# Side-chain changes in a minibinder against a Streptomyces membrane protein

The target is a TIGR04222 domain-containing membrane protein from Streptomyces, and the sequence used here may be a single domain of it.

Target sequence: MGGTTRVPAEPHALALLRGGPRAAVVAAVLDLHLRGTVRAGRPGTMRTSGRTSGAPLPALTKAVHASLYRPAGLRQLLERRPVREALGTLRGDLAGAGLLRSFPPGRTRAGRRALRDLRARHPLPAAPDGLSAGDRVLLVALHGDRALTLLAPRFAREAGLTGRGGTTERELRGSWDRGGGGGGFTCGTV

The site is an arginine-rich surface formed by strands, helices and loops. The binder is a 66-residue miniprotein that meets it with two helices and their connecting loop.

Starting binder: SEIEEAKKELEYWDEKLFQLFLRVQASESGKMSPEQEKEYDYLDEKDHKAENKLEKLQAEERRRNQ

In silico complex, binder last:
Amino acid sequence: MGGTTRVPAEPHALALLRGGPRAAVVAAVLDLHLRGTVRAGRPGTMRTSGRTSGAPLPALTKAVHASLYRPAGLRQLLERRPVREALGTLRGDLAGAGLLRSFPPGRTRAGRRALRDLRARHPLPAAPDGLSAGDRVLLVALHGDRALTLLAPRFAREAGLTGRGGTTERELRGSWDRGGGGGGFTCGTV
Amino acid sequence: SEIEEAKKELEYWDEKLFQLFLRVQASESGKMSPEQEKEYDYLDEKDHKAENKLEKLQAEERRRNQ
Repeated sequence: MGGTTRVPAEPHALALLRGGPRAAVVAAVLDLHLRGTVRAGRPGTMRTSGRTSGAPLPALTKAVHASLYRPAGLRQLLERRPVREALGTLRGDLAGAGLLRSFPPGRTRAGRRALRDLRARHPLPAAPDGLSAGDRVLLVALHGDRALTLLAPRFAREAGLTGRGGTTERELRGSWDRGGGGGGFTCGTV
Repeated sequence: SEIEEAKKELEYWDEKLFQLFLRVQASESGKMSPEQEKEYDYLDEKDHKAENKLEKLQAEERRRNQ
């Protein structure tokens, strides 16, 4: 119990730790897409394909699916209240696990170590053959756009999920500076 | 005002999409039928146009205020 840092097993939590709210939502959307319940809509948007199957979804993933009752691009999706609230809760969980801190905002030493170790144990393969859906989501969570382009290139392109700049740590820091879950922060990028 | 009217129009189409979502959620299969896919496309088109109208009006208001 004491002195134990819990490293999350859930890909979307690892994505939040690595790249902030946008990264977490991309991982959640990919998870839903591989389950067959989200697909690309109009260029640069996502839409529901139907109900998720019986297994319970993590809270962020559930919020993302419910928010897609109407189509959204990634920026719009990040602004929808259920998604913002679930991200705030998830950020709080990572802080409670000792992986993020509130002041100054950012990853803790334990959070940086956990990510380094996980990325080393889960390198991007040369090809996607034989990877499970869960492995694909994990790799995207740990490696970001490069993994997304390798593992789901058509979906990433059609849904507008790539093209983010190299400011991941700034986005994470900015998100926590404004307080969790609340008003004015926008996680949208073009 | 035009902005408030546009917000109400967008909410109307959002509600229609939400009701379709709920019907699919409650269905035995959980999948949209071909008729529901057509309904979705129609509602999506209306919602998209309403959203664009609202965005245009809001951008015009920002310009007038500065």

Every structure and binding effect described here is computed, not measured.

At the start, the binder's first helix lays Phe18 and Phe21 against target Tyr69, and Asp14 and Leu17 against target Arg70. The binder's loop hydrogen-bonds to target Arg51. On the second helix, binder Glu37 forms salt bridges with target Arg39 and Arg47, as binder Asp44 does with target Arg42. Each variant changes the binder and is compared with the baseline, the best design up to that point.

## His48→Trp

His48→Trp, on the second helix, is predicted to be helpful. Both the old and new rings rest against target Arg42. The larger indole may offer a better surface for arginine's flat, charged end. Trp48 joins the baseline.

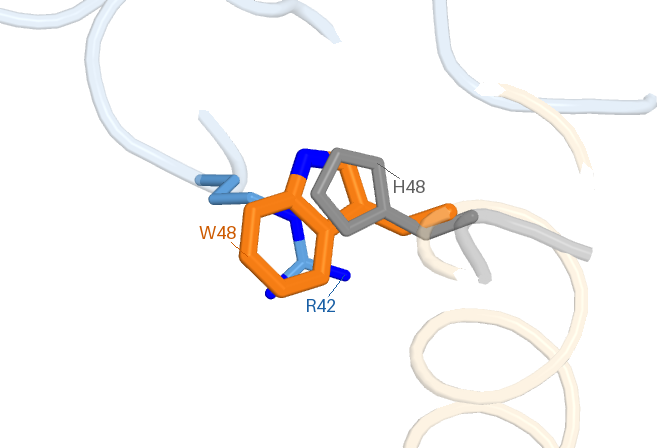
His48→Trp beside target Arg42, with the old side chain in gray, the new one in orange and the target in blue. The close-ups each come from a single predicted structure, whose polar contacts are dashed; the text counts only contacts that most of the models share.

## Phe21→Gln

The predicted effect of Phe21→Gln is strongly negative. Phenylalanine lies against target His65 and Tyr69, whereas the variant cannot be placed reliably on the target. A flexible, polar amide is probably a poor substitute in this cluster of rings. The baseline keeps Phe21.

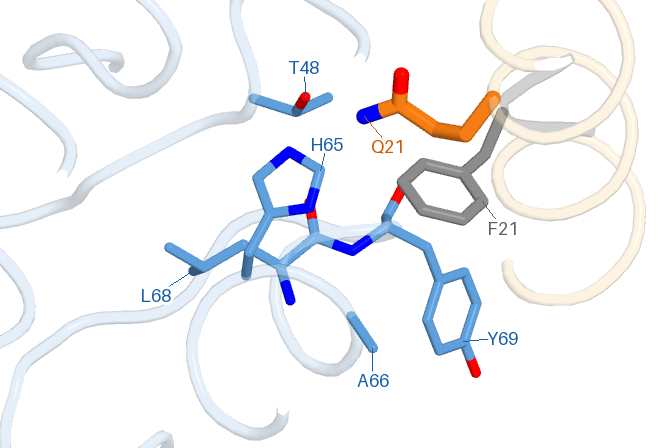
Phe21→Gln laid onto the earlier pose, with target residues including His65 and Tyr69.

## Asp44→Glu

Asp44→Glu is predicted to be very helpful. Both acids form a salt bridge with target Arg42 and touch target Pro71. Glutamate gives up a backbone hydrogen bond to Arg42 but now lies against that residue. The binder shifts, and its Tyr40 leaves Pro71. The extra methylene may let the charges pair more comfortably in this arrangement. Glu44 is carried forward.

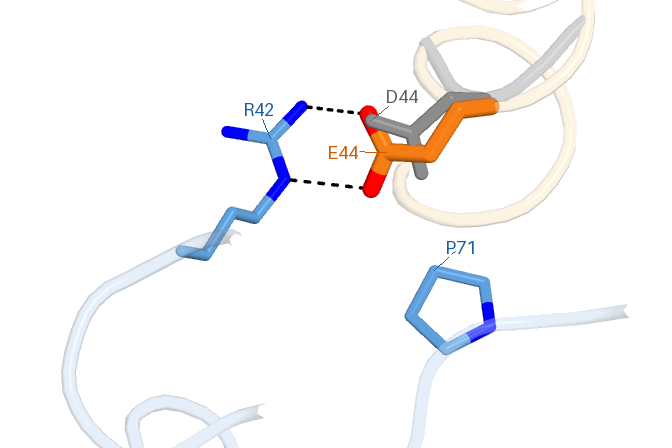
Asp44→Glu with target Arg42 and Pro71, the old binder laid onto the new pose.

## Leu22→Val, Trp48→Leu and Glu55→Asn

Together, Leu22→Val, Trp48→Leu and Glu55→Asn are predicted to be very harmful. In the baseline, binder Leu22 has no lasting target contact, Trp48 meets target Arg42 and Arg173, and Glu55 hydrogen-bonds to target Ser175. The variant has no dependable placement. Losing the ring or the acid could matter, but no single change can be blamed, and none is kept.

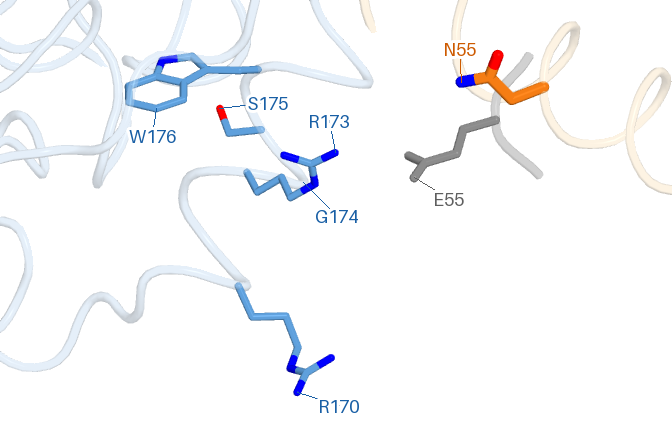
Glu55→Asn with target residues including Arg173 and Ser175.

## Phe18→Tyr

Phe18→Tyr is predicted to be harmless but brings no gain. Either ring contacts target Tyr69 from the first helix, and the added hydroxyl appears to find no partner. Phe18 stays.

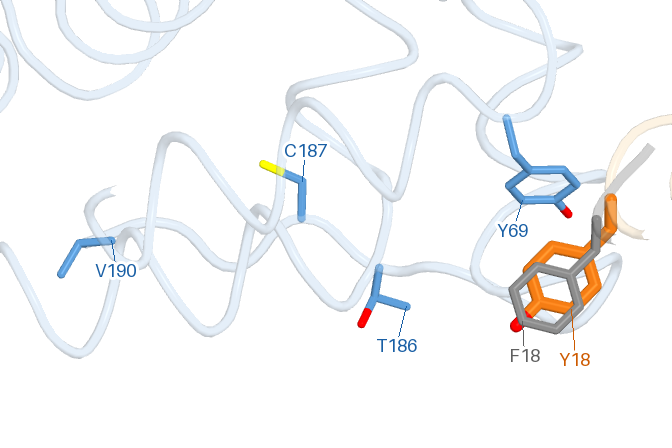
Phe18→Tyr with target Tyr69, Thr186, Cys187 and Val190.

## Asp47→Tyr

For Asp47→Tyr, the predicted effect is negative. Aspartate has no regular partner, while tyrosine reaches target Arg70 and Pro71 and hydrogen-bonds to target Arg80. The binder moves, bringing its Asp14 to target Tyr69 and its Trp48 to target Thr45, but its Glu44 loses the salt bridge to target Arg42. That loss may outweigh the added contacts. The baseline stands.

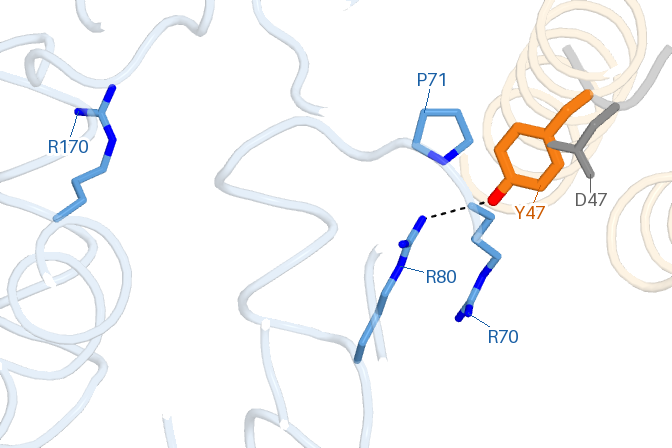
Asp47→Tyr with target Arg70, Pro71, Arg80 and Arg170.

## Glu51→Tyr

Glu51→Tyr, one turn further along the second helix, is predicted to be very harmful. A salt bridge with target Arg170 gives way to a glancing contact with target Gln76, and the binder repositions. In this setting the ring seems to offer little in return for the lost charge pair, so the change is dropped.

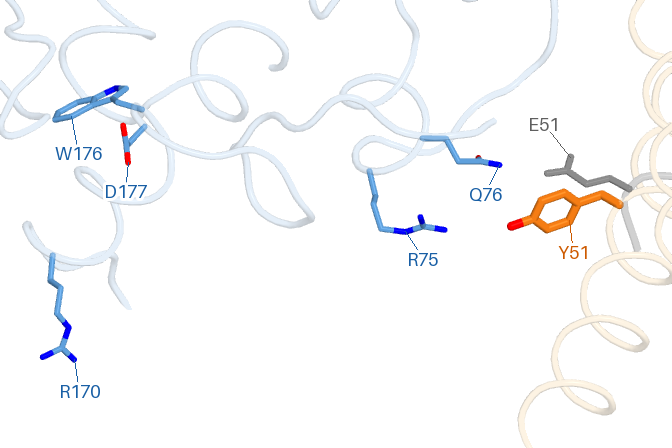
Glu51→Tyr with target residues including Gln76 and Arg170.

## Glu37→Gln

Glu37→Gln has a strongly negative predicted effect. Glutamate pairs with target Arg39 and Arg47, whereas glutamine only grazes Arg47. The binder resettles and its first helix gains contacts with target Thr48, Arg51 and Tyr69, without making up the difference. Because the two side chains are nearly the same size, charge is the likely explanation. Glu37 remains.

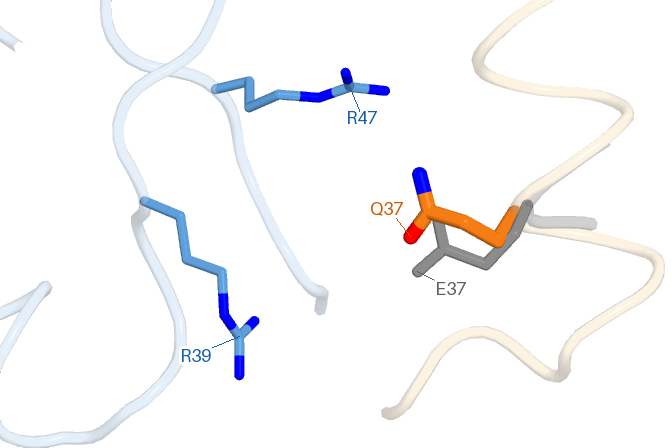
Glu37→Gln with target Arg39 and Arg47.

## Asp41→Glu

The predicted effect of Asp41→Glu is neutral. Aspartate only brushes target Arg47, and glutamate holds no lasting contact once the binder shifts. This position appears peripheral, and the baseline retains Asp41.

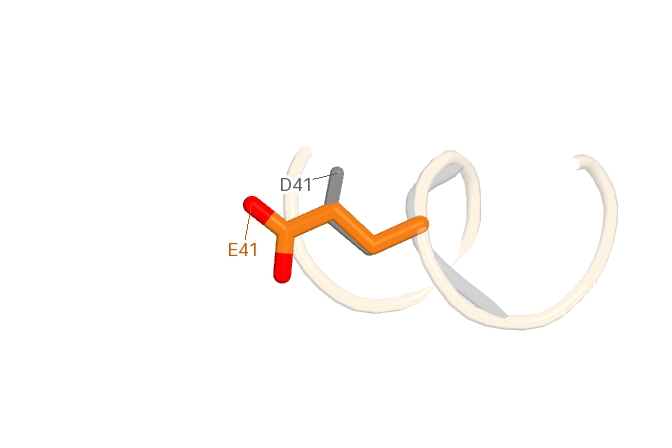
Asp41→Glu, with the old binder laid onto the new pose and no target residue near enough to draw.

## Glu55→Lys

Reversing a charge with Glu55→Lys is predicted to be very harmful. Glutamate, late in the second helix, lies against target Ser175 and hydrogen-bonds to it. Lysine finds no stable partner, and the binder moves. Lysine's charged amine cannot accept hydrogen bonds and may also be repelled by nearby target arginines. Glu55 is kept.

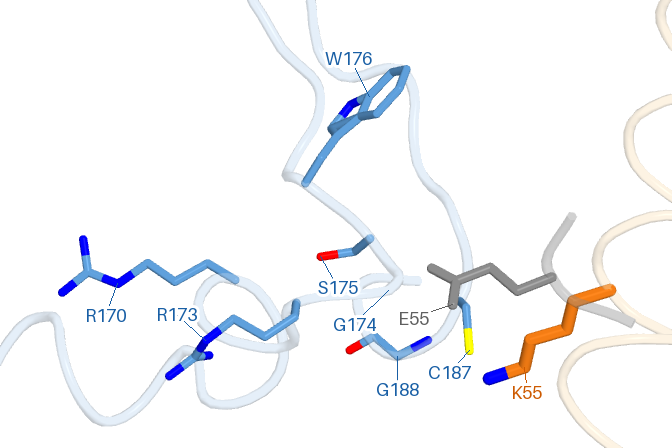
Glu55→Lys with target residues including Arg170, Arg173 and Ser175.

## Val24→Met

Val24→Met, near the end of the first helix, has a large negative predicted effect. Valine skims target Gly50 and Arg51, while methionine sits more fully against Gly50. As the binder shifts, its Phe21 reaches target Thr48 and its Lys31 hydrogen-bonds to the target backbone at Gly36 and Ser49, but its Gln25 no longer rests against Arg51. The longer side chain may disturb the fit at this target loop. Val24 stays.

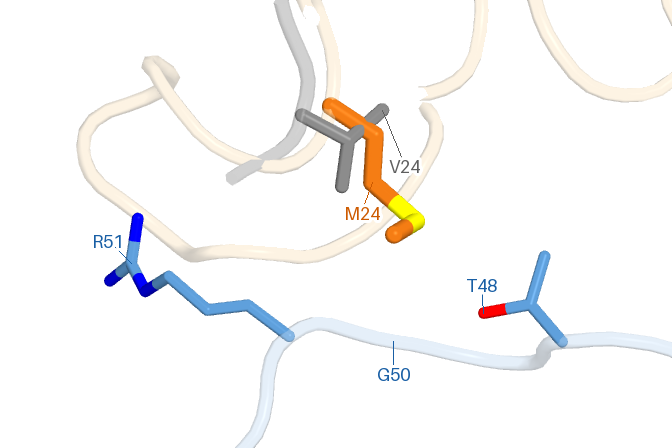
Val24→Met with target Thr48, Gly50 and Arg51.

## Glu44→Asp, Asp47→Tyr and Glu51→Tyr

The combination of Glu44→Asp, Asp47→Tyr and Glu51→Tyr is predicted to be helpful. Binder Asp44 keeps the salt bridge to target Arg42, though it lacks glutamate's close fit against that residue and target Pro71. Binder Tyr47 lies against target Arg70 and Pro71, where aspartate had no partner. Position 51 trades its salt bridge with target Arg170 for a hydrogen bond to target Gln76. In the shifted pose, binder Asp14 also gains target Tyr69, and binder Trp48 gains target Thr45.

Taken singly, each of these residues is predicted to do worse than the one it replaces, so their effects do not simply add. Perhaps the shorter acid preserves the Arg42 bridge in a pose that suits both tyrosines. All three changes enter the baseline.

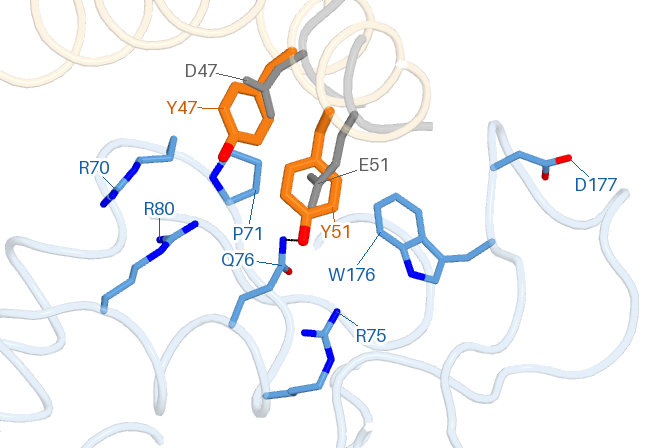
Glu51→Tyr and Asp47→Tyr with target residues including Arg70, Pro71 and Gln76.

## Gln25→Arg, Ala26→Ile and Lys49→Tyr

Gln25→Arg, Ala26→Ile and Lys49→Tyr are jointly predicted to be very harmful. Binder Gln25 lies against target Arg51 and shares a backbone hydrogen bond with it, binder Ala26 just reaches the same arginine, and binder Lys49 has no consistent contact. The variant yields no trustworthy complex. Repulsion between arginines or crowding by isoleucine is plausible, but this variant cannot separate the causes. The baseline is unchanged.

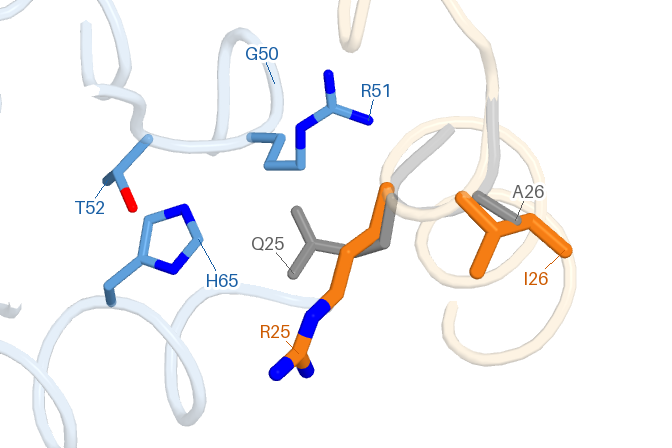
Gln25→Arg and Ala26→Ile laid onto the earlier pose, with target Gly50, Arg51, Thr52 and His65.

## Trp48→Met

With Trp48→Met, the predicted effect is strongly negative. The baseline's tryptophan now touches target Arg42, Thr45, Pro71, Ala72 and Gln76, and with methionine the binder's placement becomes uncertain. A thin, flexible chain probably cannot cover this patch as a broad ring does. Trp48 is retained.

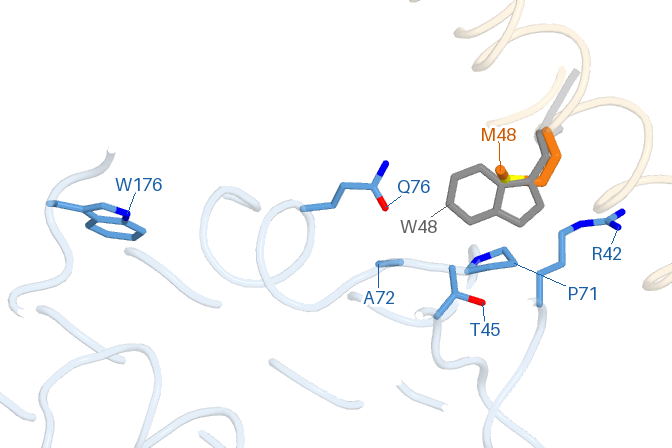
Trp48→Met with target residues including Arg42, Thr45, Pro71, Ala72 and Gln76.

## Lys49→Tyr

On its own, Lys49→Tyr is predicted to be harmless. Neither side chain engages the target consistently. This suggests that the harm seen when it accompanies Gln25→Arg and Ala26→Ile involves one or both of those changes. With nothing gained, Lys49 stays.

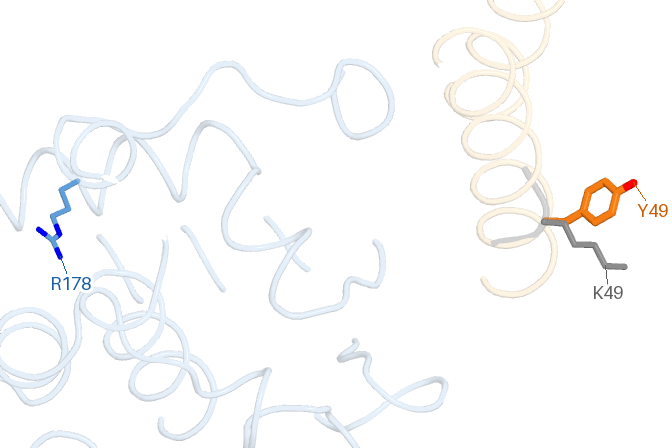
Lys49→Tyr with target Arg178.

## Tyr40→Met

Tyr40→Met is predicted to be very harmful. Both side chains contact target Arg47, but the binder moves. Its Phe21 gains target Ala66 and its Met32 gains target Thr48 and Ser49, while its Tyr47 loses target Pro71 and its Trp48 loses target Arg42 and Thr45. The ring at position 40 may keep the second helix seated for the other aromatics. The change is not kept.

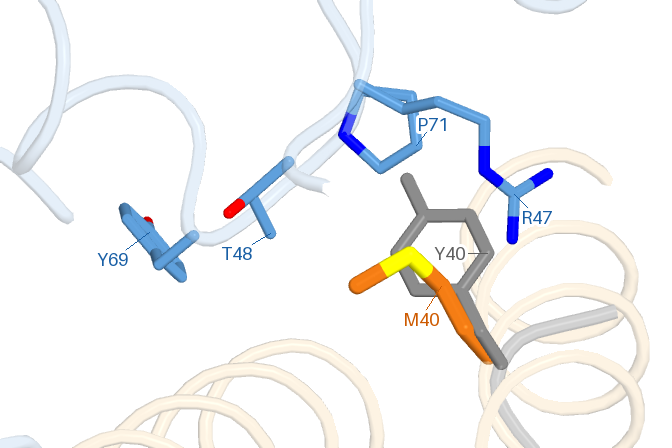
Tyr40→Met with target Arg47, Thr48, Tyr69 and Pro71, the old binder laid onto the new pose.

## The final design and what the target wants

The best design overall comes from the Glu44→Asp, Asp47→Tyr and Glu51→Tyr variant. With position 44 back to aspartate, it differs from the start by Asp47→Tyr, His48→Trp and Glu51→Tyr. The net predicted effect is strongly positive, and the interface is modelled with confidence.

Final binder: SEIEEAKKELEYWDEKLFQLFLRVQASESGKMSPEQEKEYDYLDEKYWKAYNKLEKLQAEERRRNQ

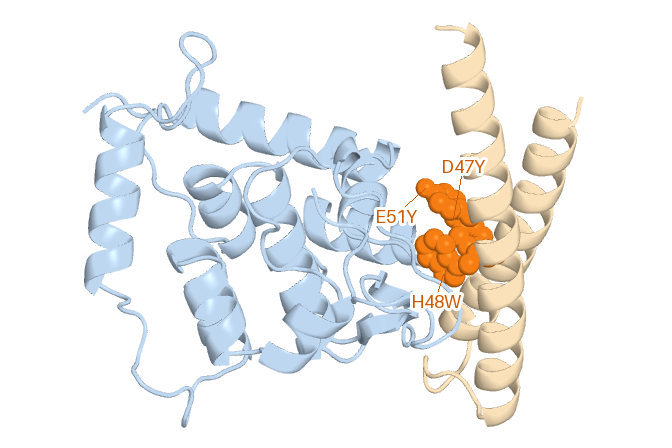
The final complex, with the target in pale blue, the binder in pale orange and side chains that differ from the start as orange spheres.

The predictions favor acids facing the target's strand arginines: binder Glu37 for Arg39 and Arg47, and an acid at binder position 44 for Arg42, its best length depending on its neighbors. They also favor aromatic rings on the binder: Phe21 against target His65 and Tyr69, phenylalanine or tyrosine at 18, Tyr40 against target Arg47, and Trp48 across the patch around target Arg42 and Pro71. Tyrosines at 47 and 51 are favored together with Asp44, though neither is alone. Binder Asp14, Leu17 and the loop hold their contacts in the final design, but no variant tests them.

Binder positions 41 and 49 tolerate the changes tried. The predictions argue against neutralizing Glu37, reversing the charge of Glu55, replacing the rings at 21, 40 or 48 with flexible chains, and adding bulk around positions 24 to 26. Above all, they favor a binder that keeps its salt bridges and rings seated together over one that merely gains contacts.